The target is the DUF3892 domain-containing protein, from Bacteria.

Target sequence: MAHYDVTCINKRGDHYSPHERIQAIGGAGWKHLENDAIARIDRGSDDYTVSRAGRTVRLVVATHQGRRYLRTEPDGVSPDNLLALPECP

Starting binder sequence: GNLSEAELEAAKDLLRLLRLMRNMRRFGRRNGNRRILRRVRRVRRAMREPGFNPFYYYASEFFFLEDILPEEEFDAIVDQ

A model of the two together, with the target as the first chain:
Amino acid sequence: MAHYDVTCINKRGDHYSPHERIQAIGGAGWKHLENDAIARIDRGSDDYTVSRAGRTVRLVVATHQGRRYLRTEPDGVSPDNLLALPECP
Amino acid sequence: GNLSEAELEAAKDLLRLLRLMRNMRRFGRRNGNRRILRRVRRVRRAMREPGFNPFYYYASEFFFLEDILPEEEFDAIVDQ
């Protein structure tokens, strides 16, 4: 099981909805396209987390109108979102 | 105008947020949903603060609505 600390994203253009806006996720020394990360989560080989404001939350694959996308796992308190992360270099 | 690409993108995000807030307010009033109406007021207050980020709030409210509403109601708000 590979573990990745996600600290940045790359966003698609401004005409994409929030469900579709993530192009890639990344961190120190790595960057994965969204679909690649989804495939890795699906097969159980990789785990991705985001740490913000003293919390660590996992990324999960969600579905909206048949399209699969990455989001943070709901924690019951307040939604974190990947879209708040800075752009990867 | 002579807006930079970043300024134009921020303006589009602000328009998306304002549209979403309008739809949230309409839905909250129609359905008596005080939680949604409080969220609209929170964003309105945040808009007055230095460094306000329209995209952050648009995405935050988008996923908030998805978390609390059945898919049909969520889609109706965000697709208007």
């Amino acid at each position: 099981m590979a573990h990745y600390d996600v600290t940045c994203i790359n966003k698609r253009g401004d005409h994409y909805s929030p469900h579709e806006r993530i192009q890639a996720i990344g961190g120190a020394g790595w960057k994965h396209l969204e679909n690649d990360a989804i495939a890795r989560i699906d097969r159980g080989s990789d785990d991705y987390t985001v740490s913000r404001a003293g919390r660590t939350v996992r990324l999960v694959v969600a579905t909206h109108q048949g399209r699969r996308y990455l989001r943070t796992e709901p924690d019951g308190v307040s939604p974190d979102n990947l879209l708040a992360l800075p752009e990867c270099p | 105008g002579n807006l930079s690409e970043a300024e134009l993108e921020a303006a589009k995000d602000l328009l998306r947020l304002l549209r979403l807030m309008r739809n949230m307010r309409r839905f909250g009033r129609r359905n008596g949903n005080r939680r949604i109406l409080r969220r609209v007021r929170r964003v309105r207050r945040a808009m007055r603060e230095p460094g306000f980020n329209p995209f952050y709030y648009y995405a935050s409210e988008f996923f908030f609505l998805e978390d609390i509403l059945p898919e049909e109601e969520f889609d109706a708000i965000v697709d208007q």

Every structure and every binding effect described here is a computed estimate, and only experiments could confirm it.

## Variant 1: F63L

The starting design is the current lead. What happens when F63, on the binder's third helix, becomes leucine?

The predicted affinity decreases. Neither version has a reliable modelled placement on the target, so no contact can explain the result. Leucine keeps the site greasy but removes the aromatic ring, which may matter. The current lead keeps F63.

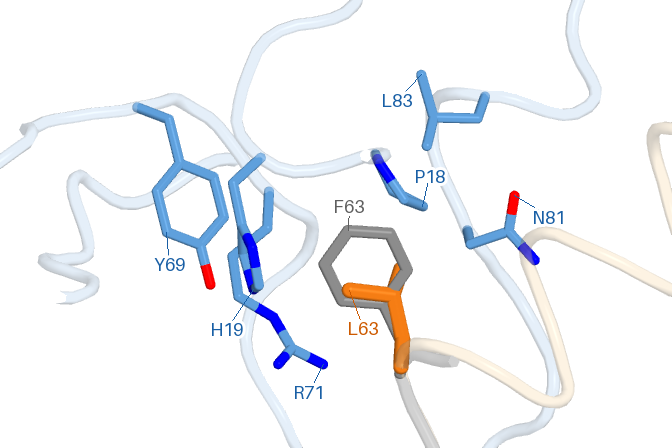
Close-up of F63L, with the old side chain in gray, the new one in orange and the target's P18, H19, Y69, R71, N81 and L83 in blue. Each close-up shows one of several predicted models, with close polar atoms joined by dashes; the text goes by what most predictions agree on, which may be fewer bonds.

## Variant 2: E9N

The first helix of the starting design carries E9. Does swapping this acid for neutral, polar asparagine matter?

Computed binding stays about level. The substitution removes a negative charge, but without a dependable pose before or after, the model cannot say what either side chain meets on the target. E9 stays in the current lead.

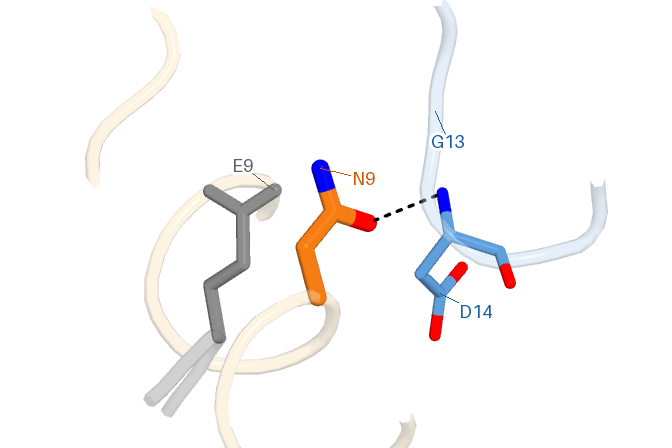
Close-up of E9N, with the target's G13 and D14.

## Variant 3: A59V

A59 sits on helix 3 of the binder. What does a slightly larger, still greasy valine do there?

It is predicted to strengthen binding, and A59V is carried forward. The earlier design has no trustworthy pose, whereas V59 is now modelled against L83, on a helix of the target. A plausible reason is that valine offers more nonpolar surface to a nonpolar neighbor than alanine can.

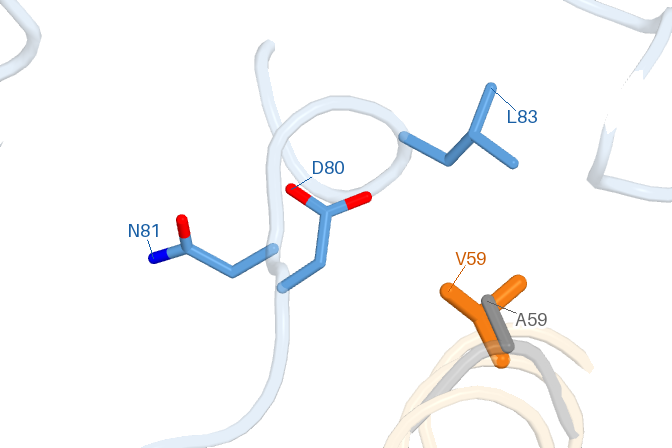
Close-up of A59V, with the target's D80, N81 and L83.

## Variant 4: E66Q

With V59 in place, helix 3 also holds E66. What if this acid becomes glutamine, similar in size but uncharged?

The modelled interface improves again, and E66Q joins the current lead. E66 hydrogen-bonds to the target's H19 and Y69, rests against H19 and forms a salt bridge with the target's R71. Q66 keeps all of this except the salt bridge. The contacts therefore show a loss, not a gain, and do not explain the improvement; perhaps a neutral polar group suits this spot better than a charge.

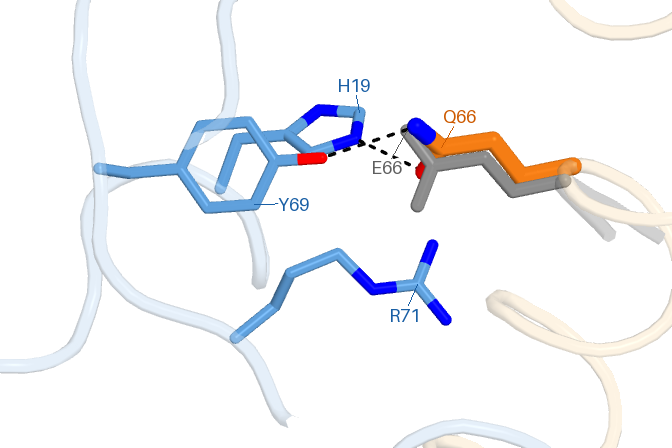
Close-up of E66Q, with the target's H19, Y69 and R71.

## Variant 5: K12R/G28A

Two substitutions now fall on helix 1: K12 becomes arginine, still positive, and G28 becomes alanine. Does the pair help or hurt?

The predicted effect is positive, and large. Both K12 and R12 form a salt bridge with the target's D14, while position 28 has no steady target contact in either form. E9 now lies against D14, and D13 comes near it too, although both share its negative charge. Alanine generally favors a helix more than glycine does, which may contribute, but the two changes cannot be separated. Both are carried forward.

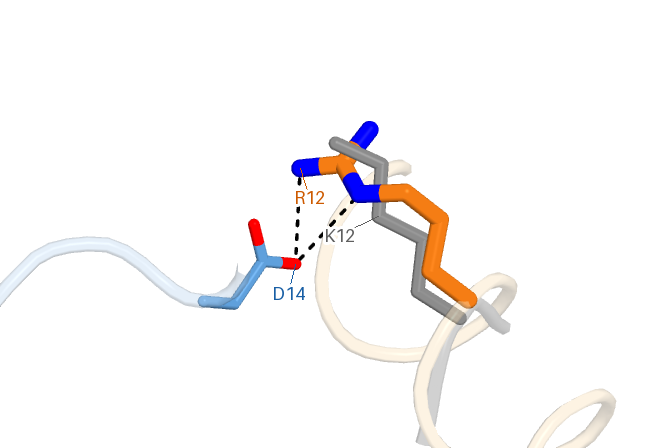
Close-up of K12R, from the variant K12R/G28A, with the target's D14.

## Variant 6: E9I/D75S

The current lead now has V59, Q66, R12 and A28. What follows when E9 on helix 1 becomes isoleucine and D75 on helix 4 becomes serine?

Computed binding goes down sharply, and the model loses its confident placement. In the current lead, E9 pairs with the target's R21 while sitting close to the like-charged D14, and D75 hydrogen-bonds to the target's H64 and Q65. Isoleucine cannot replace a charge pair, which may be part of the problem, but the blame cannot be divided. Neither change is kept.

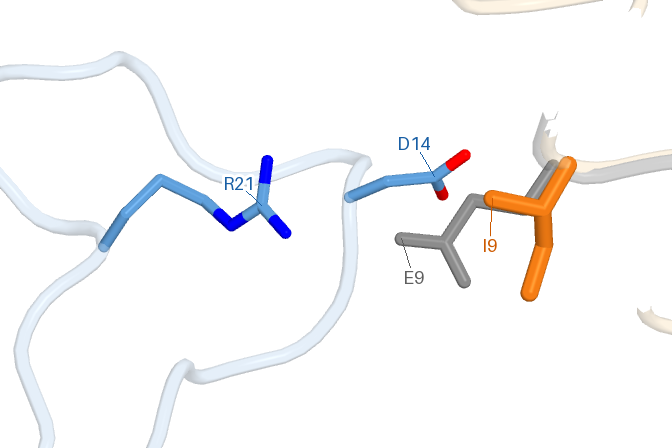
Close-up of E9I, from the variant E9I/D75S, laid onto the earlier design's pose, with the target's D14 and R21.

## Variant 7: E71R

On helix 4, can the binder's E71 trade its negative charge for arginine's positive one?

It is predicted to weaken binding by a wide margin, and no dependable pose remains. E71 sits against H64, on a strand of the target. Histidine can carry some positive charge, so an arginine beside it may be less welcome than an acid. The current lead retains E71.

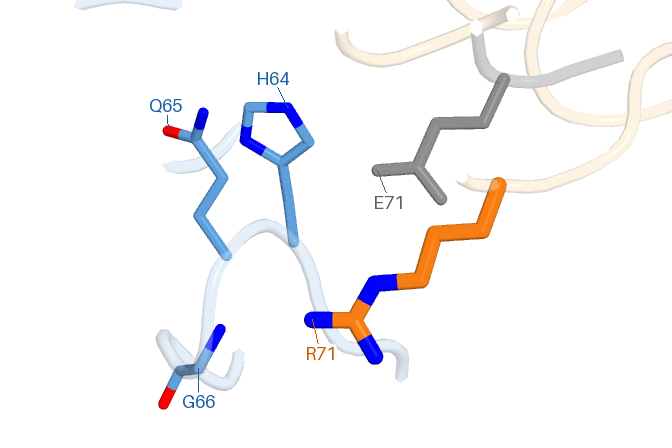
Close-up of E71R, with the target's H64, Q65 and G66.

## Variant 8: S60P/F74L

Here S60 on helix 3 becomes proline and F74 on helix 4 becomes leucine. How does the current lead cope?

Badly: the modelled interface deteriorates greatly and its placement becomes unreliable. S60 makes only glancing contact with the target's P79, while F74 lies against H19. Proline tends to disrupt helices, and leucine lacks an aromatic ring, so either change could be harmful; this variant cannot say which. Both are dropped.

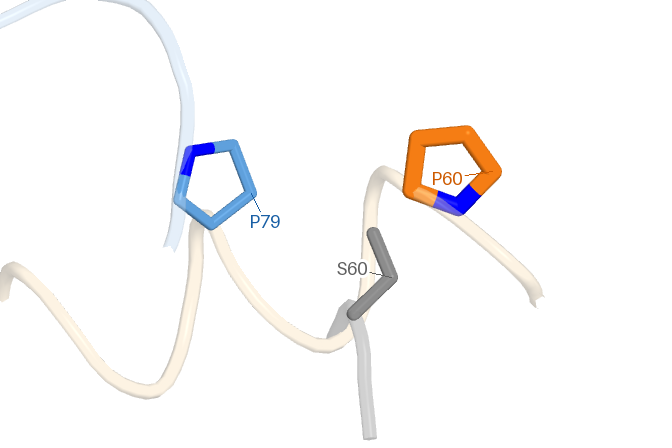
Close-up of S60P, from the variant S60P/F74L, laid onto the earlier design's pose, with the target's P79.

## Variant 9: R39L/D75Y

R39 on helix 2 becomes leucine, and D75 on helix 4 becomes tyrosine. Can a large aromatic that still carries a polar group serve at position 75?

Not in this pairing: predicted affinity decreases strongly. Y75 keeps a hydrogen bond to the target's H64 and adds packing against it, but the bond to Q65 disappears, and E71 loses its own contact with H64. R39's slight touch on P79 also goes. Tyrosine's bulk may crowd E71 away from H64, though the two substitutions remain entangled. The current lead is unchanged.

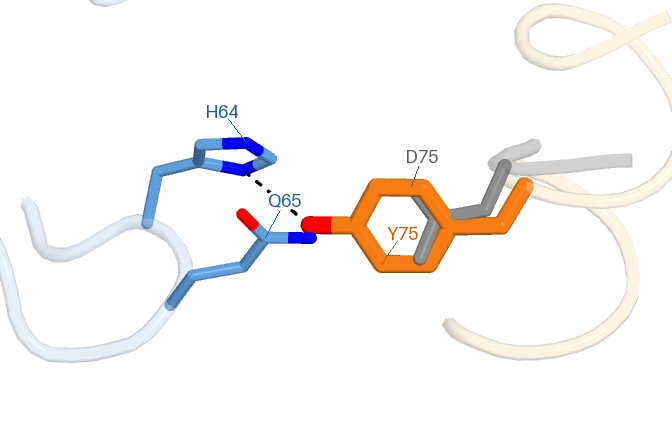
Close-up of D75Y, from the variant R39L/D75Y, with the target's H64 and Q65.

## Variant 10: F74W

If F74 on helix 4 becomes tryptophan, a larger aromatic, does the extra surface pay off?

The predicted effect is strongly negative. W74 still rests against the target's H19 and now reaches H64 as well, but the binder's E71 loses its place beside H64. The larger ring may be taking space that E71 needs, so more contact at one position does not mean a better interface. F74 stays.

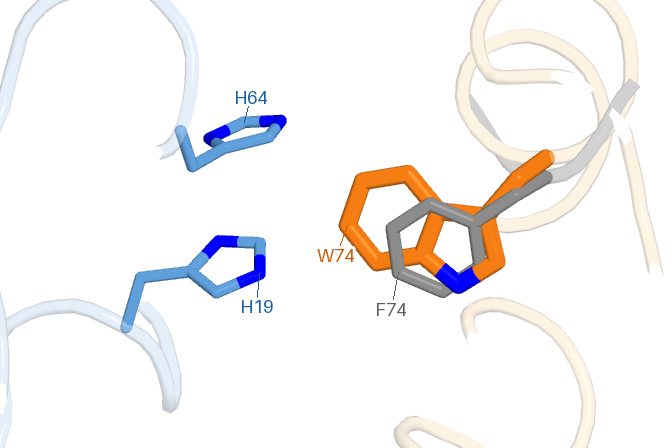
Close-up of F74W, with the target's H19 and H64.

## Variant 11: D67W/D75A

D67 on helix 3 becomes tryptophan while D75 on helix 4 becomes alanine. What does the loss of two acids cost?

A great deal: computed binding falls far below the current lead, with no confident pose left. D67 forms a salt bridge with the target's R71, and D75 hydrogen-bonds to H64 and Q65. Neither new side chain can form a salt bridge, and alanine's cannot hydrogen-bond, which fits the loss without assigning it to one position. Both acids are retained.

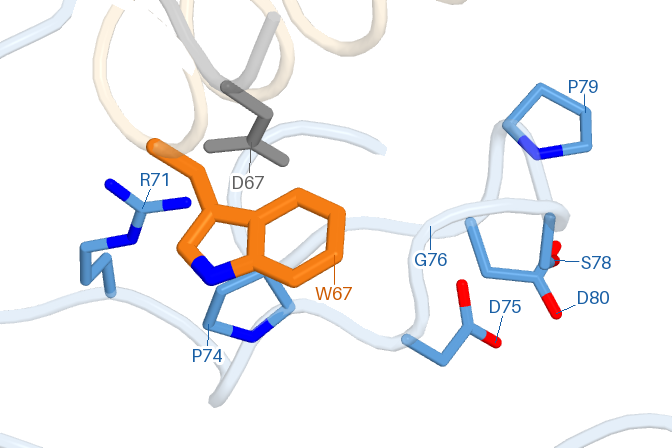
Close-up of D67W, from the variant D67W/D75A, with the target's R71, P74, D75, G76, S78, P79 and D80.

## Variant 12: F63Y

Position 63 on helix 3 returns, now in a lead with a confident pose. Does tyrosine, which is phenylalanine plus a hydroxyl, fit?

The modelled interface deteriorates markedly. F63 touches the target's P18, H19 and D80; Y63 keeps P18 and D80 but exchanges H19 for R71. Farther away, R12 loses its salt bridge with D14 and E9 moves off D14, while R16 gains contact with the target's Y16. The added polar group may sit poorly in this contact. F63 remains.

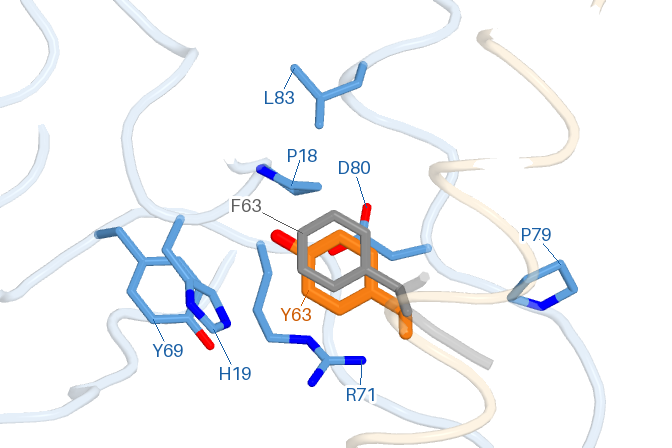
Close-up of F63Y, with the target's P18, H19, Y69, R71, P79, D80 and L83.

## Variant 13: R12P/R16N

Two arginines on helix 1 change together, R12 to proline and R16 to asparagine. Can the binder spare their positive charges?

It is predicted to weaken binding severely. Both arginines form salt bridges with the target's D14, and R16 also hydrogen-bonds to its backbone. P12 merely rests against D14, and N16 hardly reaches it. D13 picks up a salt bridge with R21 as E9 loses one. Losing two positive partners for an acid is a likely cost, though proline may also disturb the helix. The current lead keeps both arginines.

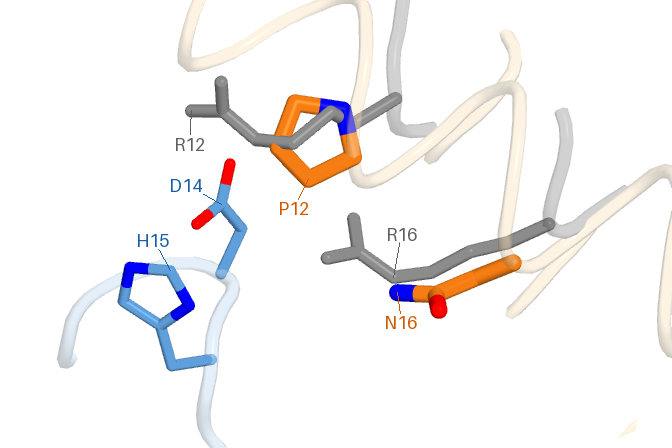
Close-up of R12P/R16N, with the target's D14 and H15.

## Variant 14: F63N

What if F63 gives way to asparagine, small and polar?

Predicted affinity drops steeply, and the whole pose shifts. Gone are the contacts with P18 and H19; N63 instead lies against the target's R71, bonds to it through its own backbone and hydrogen-bonds to D80. D13 gains a salt bridge with R21, but R16 loses its salt bridge with D14 and ends up near the like-charged R21. New polar bonds apparently do not repay the lost aromatic surface. F63 stays.

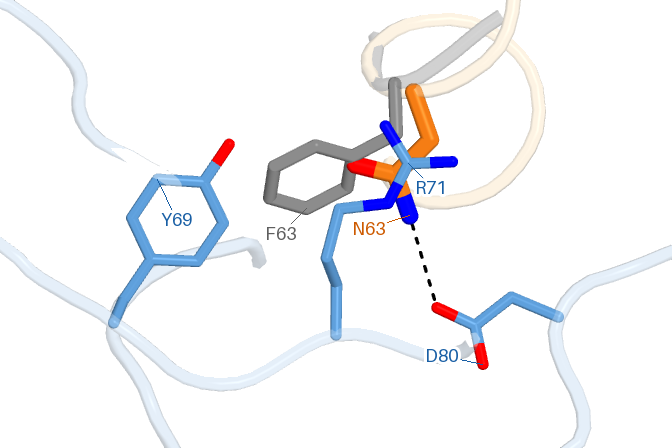
Close-up of F63N, with the old binder laid onto the new pose and the target's Y69, R71 and D80.

## Variant 15: F55M

F55 lies near the start of helix 3. Is flexible, nonpolar methionine an adequate stand-in?

Computed binding goes down, though less drastically than in the variants just before. M55 still meets the target's L83 but loses K11, while V59 gains contact with N81. An aromatic ring can sit well against a lysine, which may be what methionine fails to replace. The current lead stands.

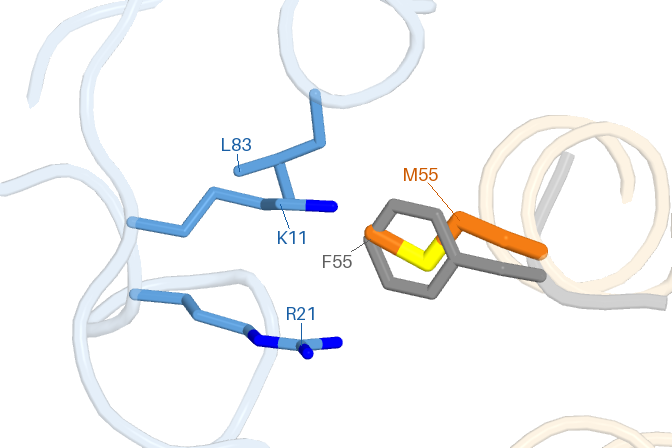
Close-up of F55M, with the target's K11, R21 and L83.

## Variant 16: R12N

R12 on helix 1 now changes alone. Is a neutral asparagine enough?

No, the predicted effect is negative, though not among the largest. N12 swaps the salt bridge with the target's D14 for a hydrogen bond. E9 and D13 no longer crowd D14 with like charge, which ought to help, yet the overall result is still worse. Losing the positive charge opposite an acid is the likeliest cost. R12 is kept.

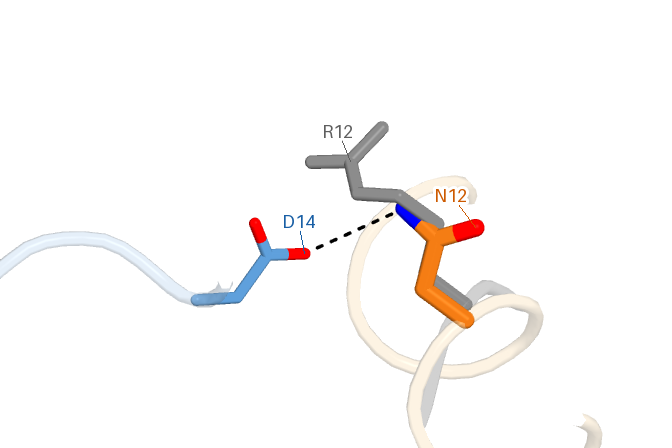
Close-up of R12N, with the target's D14.

## Variant 17: Y56W/F62M

On helix 3, Y56 becomes tryptophan and F62 becomes methionine. Does trading one aromatic up and another away balance out?

The modelled interface becomes much worse. W56 keeps the target's A84 and adds N81, and M62 still touches P18 and H19, as F62 does. Elsewhere, R16 loses packing against D14, F55 loses K11 and Q66 loses packing against H19. The damage thus appears mostly away from the two edited sites, and neither can be singled out. Both originals stay.

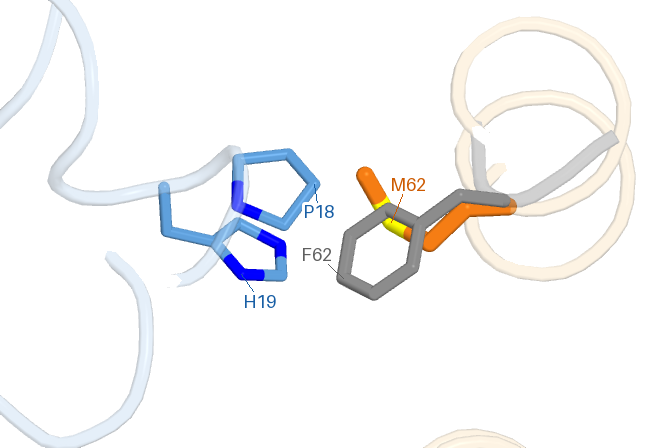
Close-up of F62M, from the variant Y56W/F62M, with the target's P18 and H19.

## Variant 18: R39G/Y58F

R39 on helix 2 becomes glycine, and Y58 on helix 3 loses its hydroxyl by becoming phenylalanine. How much can such changes matter?

Very much, it seems: predicted affinity falls heavily and the confident pose vanishes. R39 only grazes the target's P79, and Y58 rests against P18, a contact phenylalanine might be expected to keep. The contacts do not account for so large an effect, although glycine can loosen a helix. Neither substitution is carried forward.

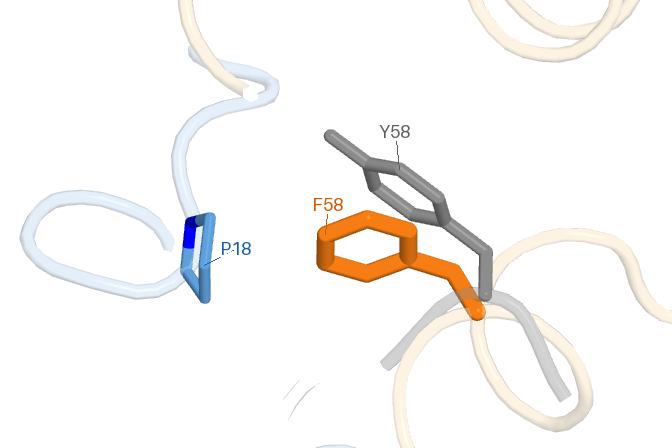
Close-up of Y58F, from the variant R39G/Y58F, with the target's P18.

## Variant 19: F62W

Finally, F62 on helix 3 becomes tryptophan, the largest aromatic. Is bigger better here?

It is predicted to weaken binding substantially. W62 keeps P18 and H19 and adds H64, while Q66 gains a hydrogen bond to the target's R71 and D79 one to Q65. Against that, R16 loses packing on D14, F55 loses K11 and F63 loses H19. The extra bulk may disturb neighbors that already fit. F62 remains.

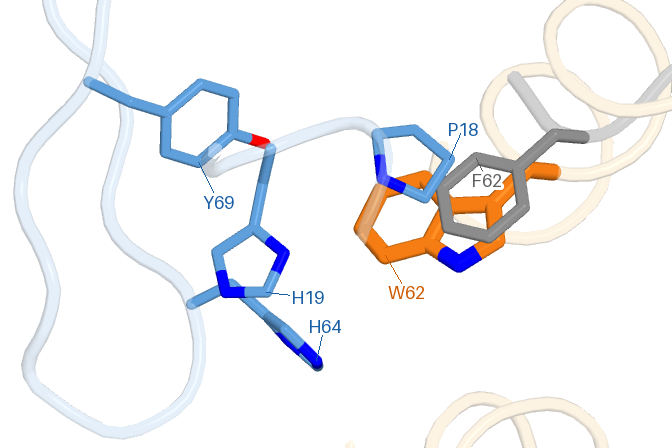
Close-up of F62W, with the target's P18, H19, H64 and Y69.

The overall best is therefore the lead set by variant 5, carrying A59V, E66Q, K12R and G28A. It is predicted to bind far better than the starting design, with a confident modelled interface.

Final binder sequence: GNLSEAELEAARDLLRLLRLMRNMRRFARRNGNRRILRRVRRVRRAMREPGFNPFYYYVSEFFFLQDILPEEEFDAIVDQ

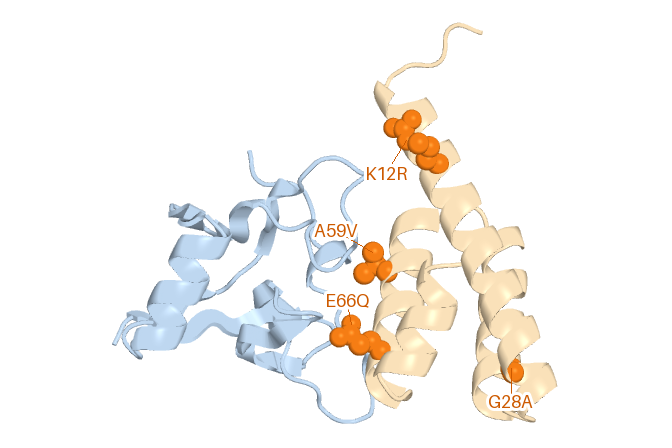
The whole final complex, with the target in pale blue, the binder in pale orange and the side chains that differ from the start as orange spheres.

## What this target wants from a binder

The predictions favor a nonpolar, largely aromatic face on helix 3. F62 and F63 meet the target's P18 and H19, and phenylalanine outperforms every replacement tried at either position, though F62M is tested only alongside Y56W. F55 suits K11 and L83 better than methionine does, and V59 adds useful contact with L83. At 66, neutral glutamine is preferred to glutamate.

On helix 1, the target's D14 calls for positive charge. R12 is better than asparagine, and R16 probably matters too, though it changes only together with R12. E9 can pair with R21, but its importance is less certain.

On helix 4, F74 and E71 share the area around H19 and H64; a larger ring at 74 or a positive charge at 71 is best avoided. Acids at 67 and 75 fit the target's R71 and the H64–Q65 stretch respectively, but their replacements always come with a second change, so that advice is tentative. The same caution applies to keeping Y56 and Y58, and to avoiding proline at 60.

The broader lesson is that added bulk or an extra contact does not guarantee a better prediction: what matters is whether the neighboring contacts survive.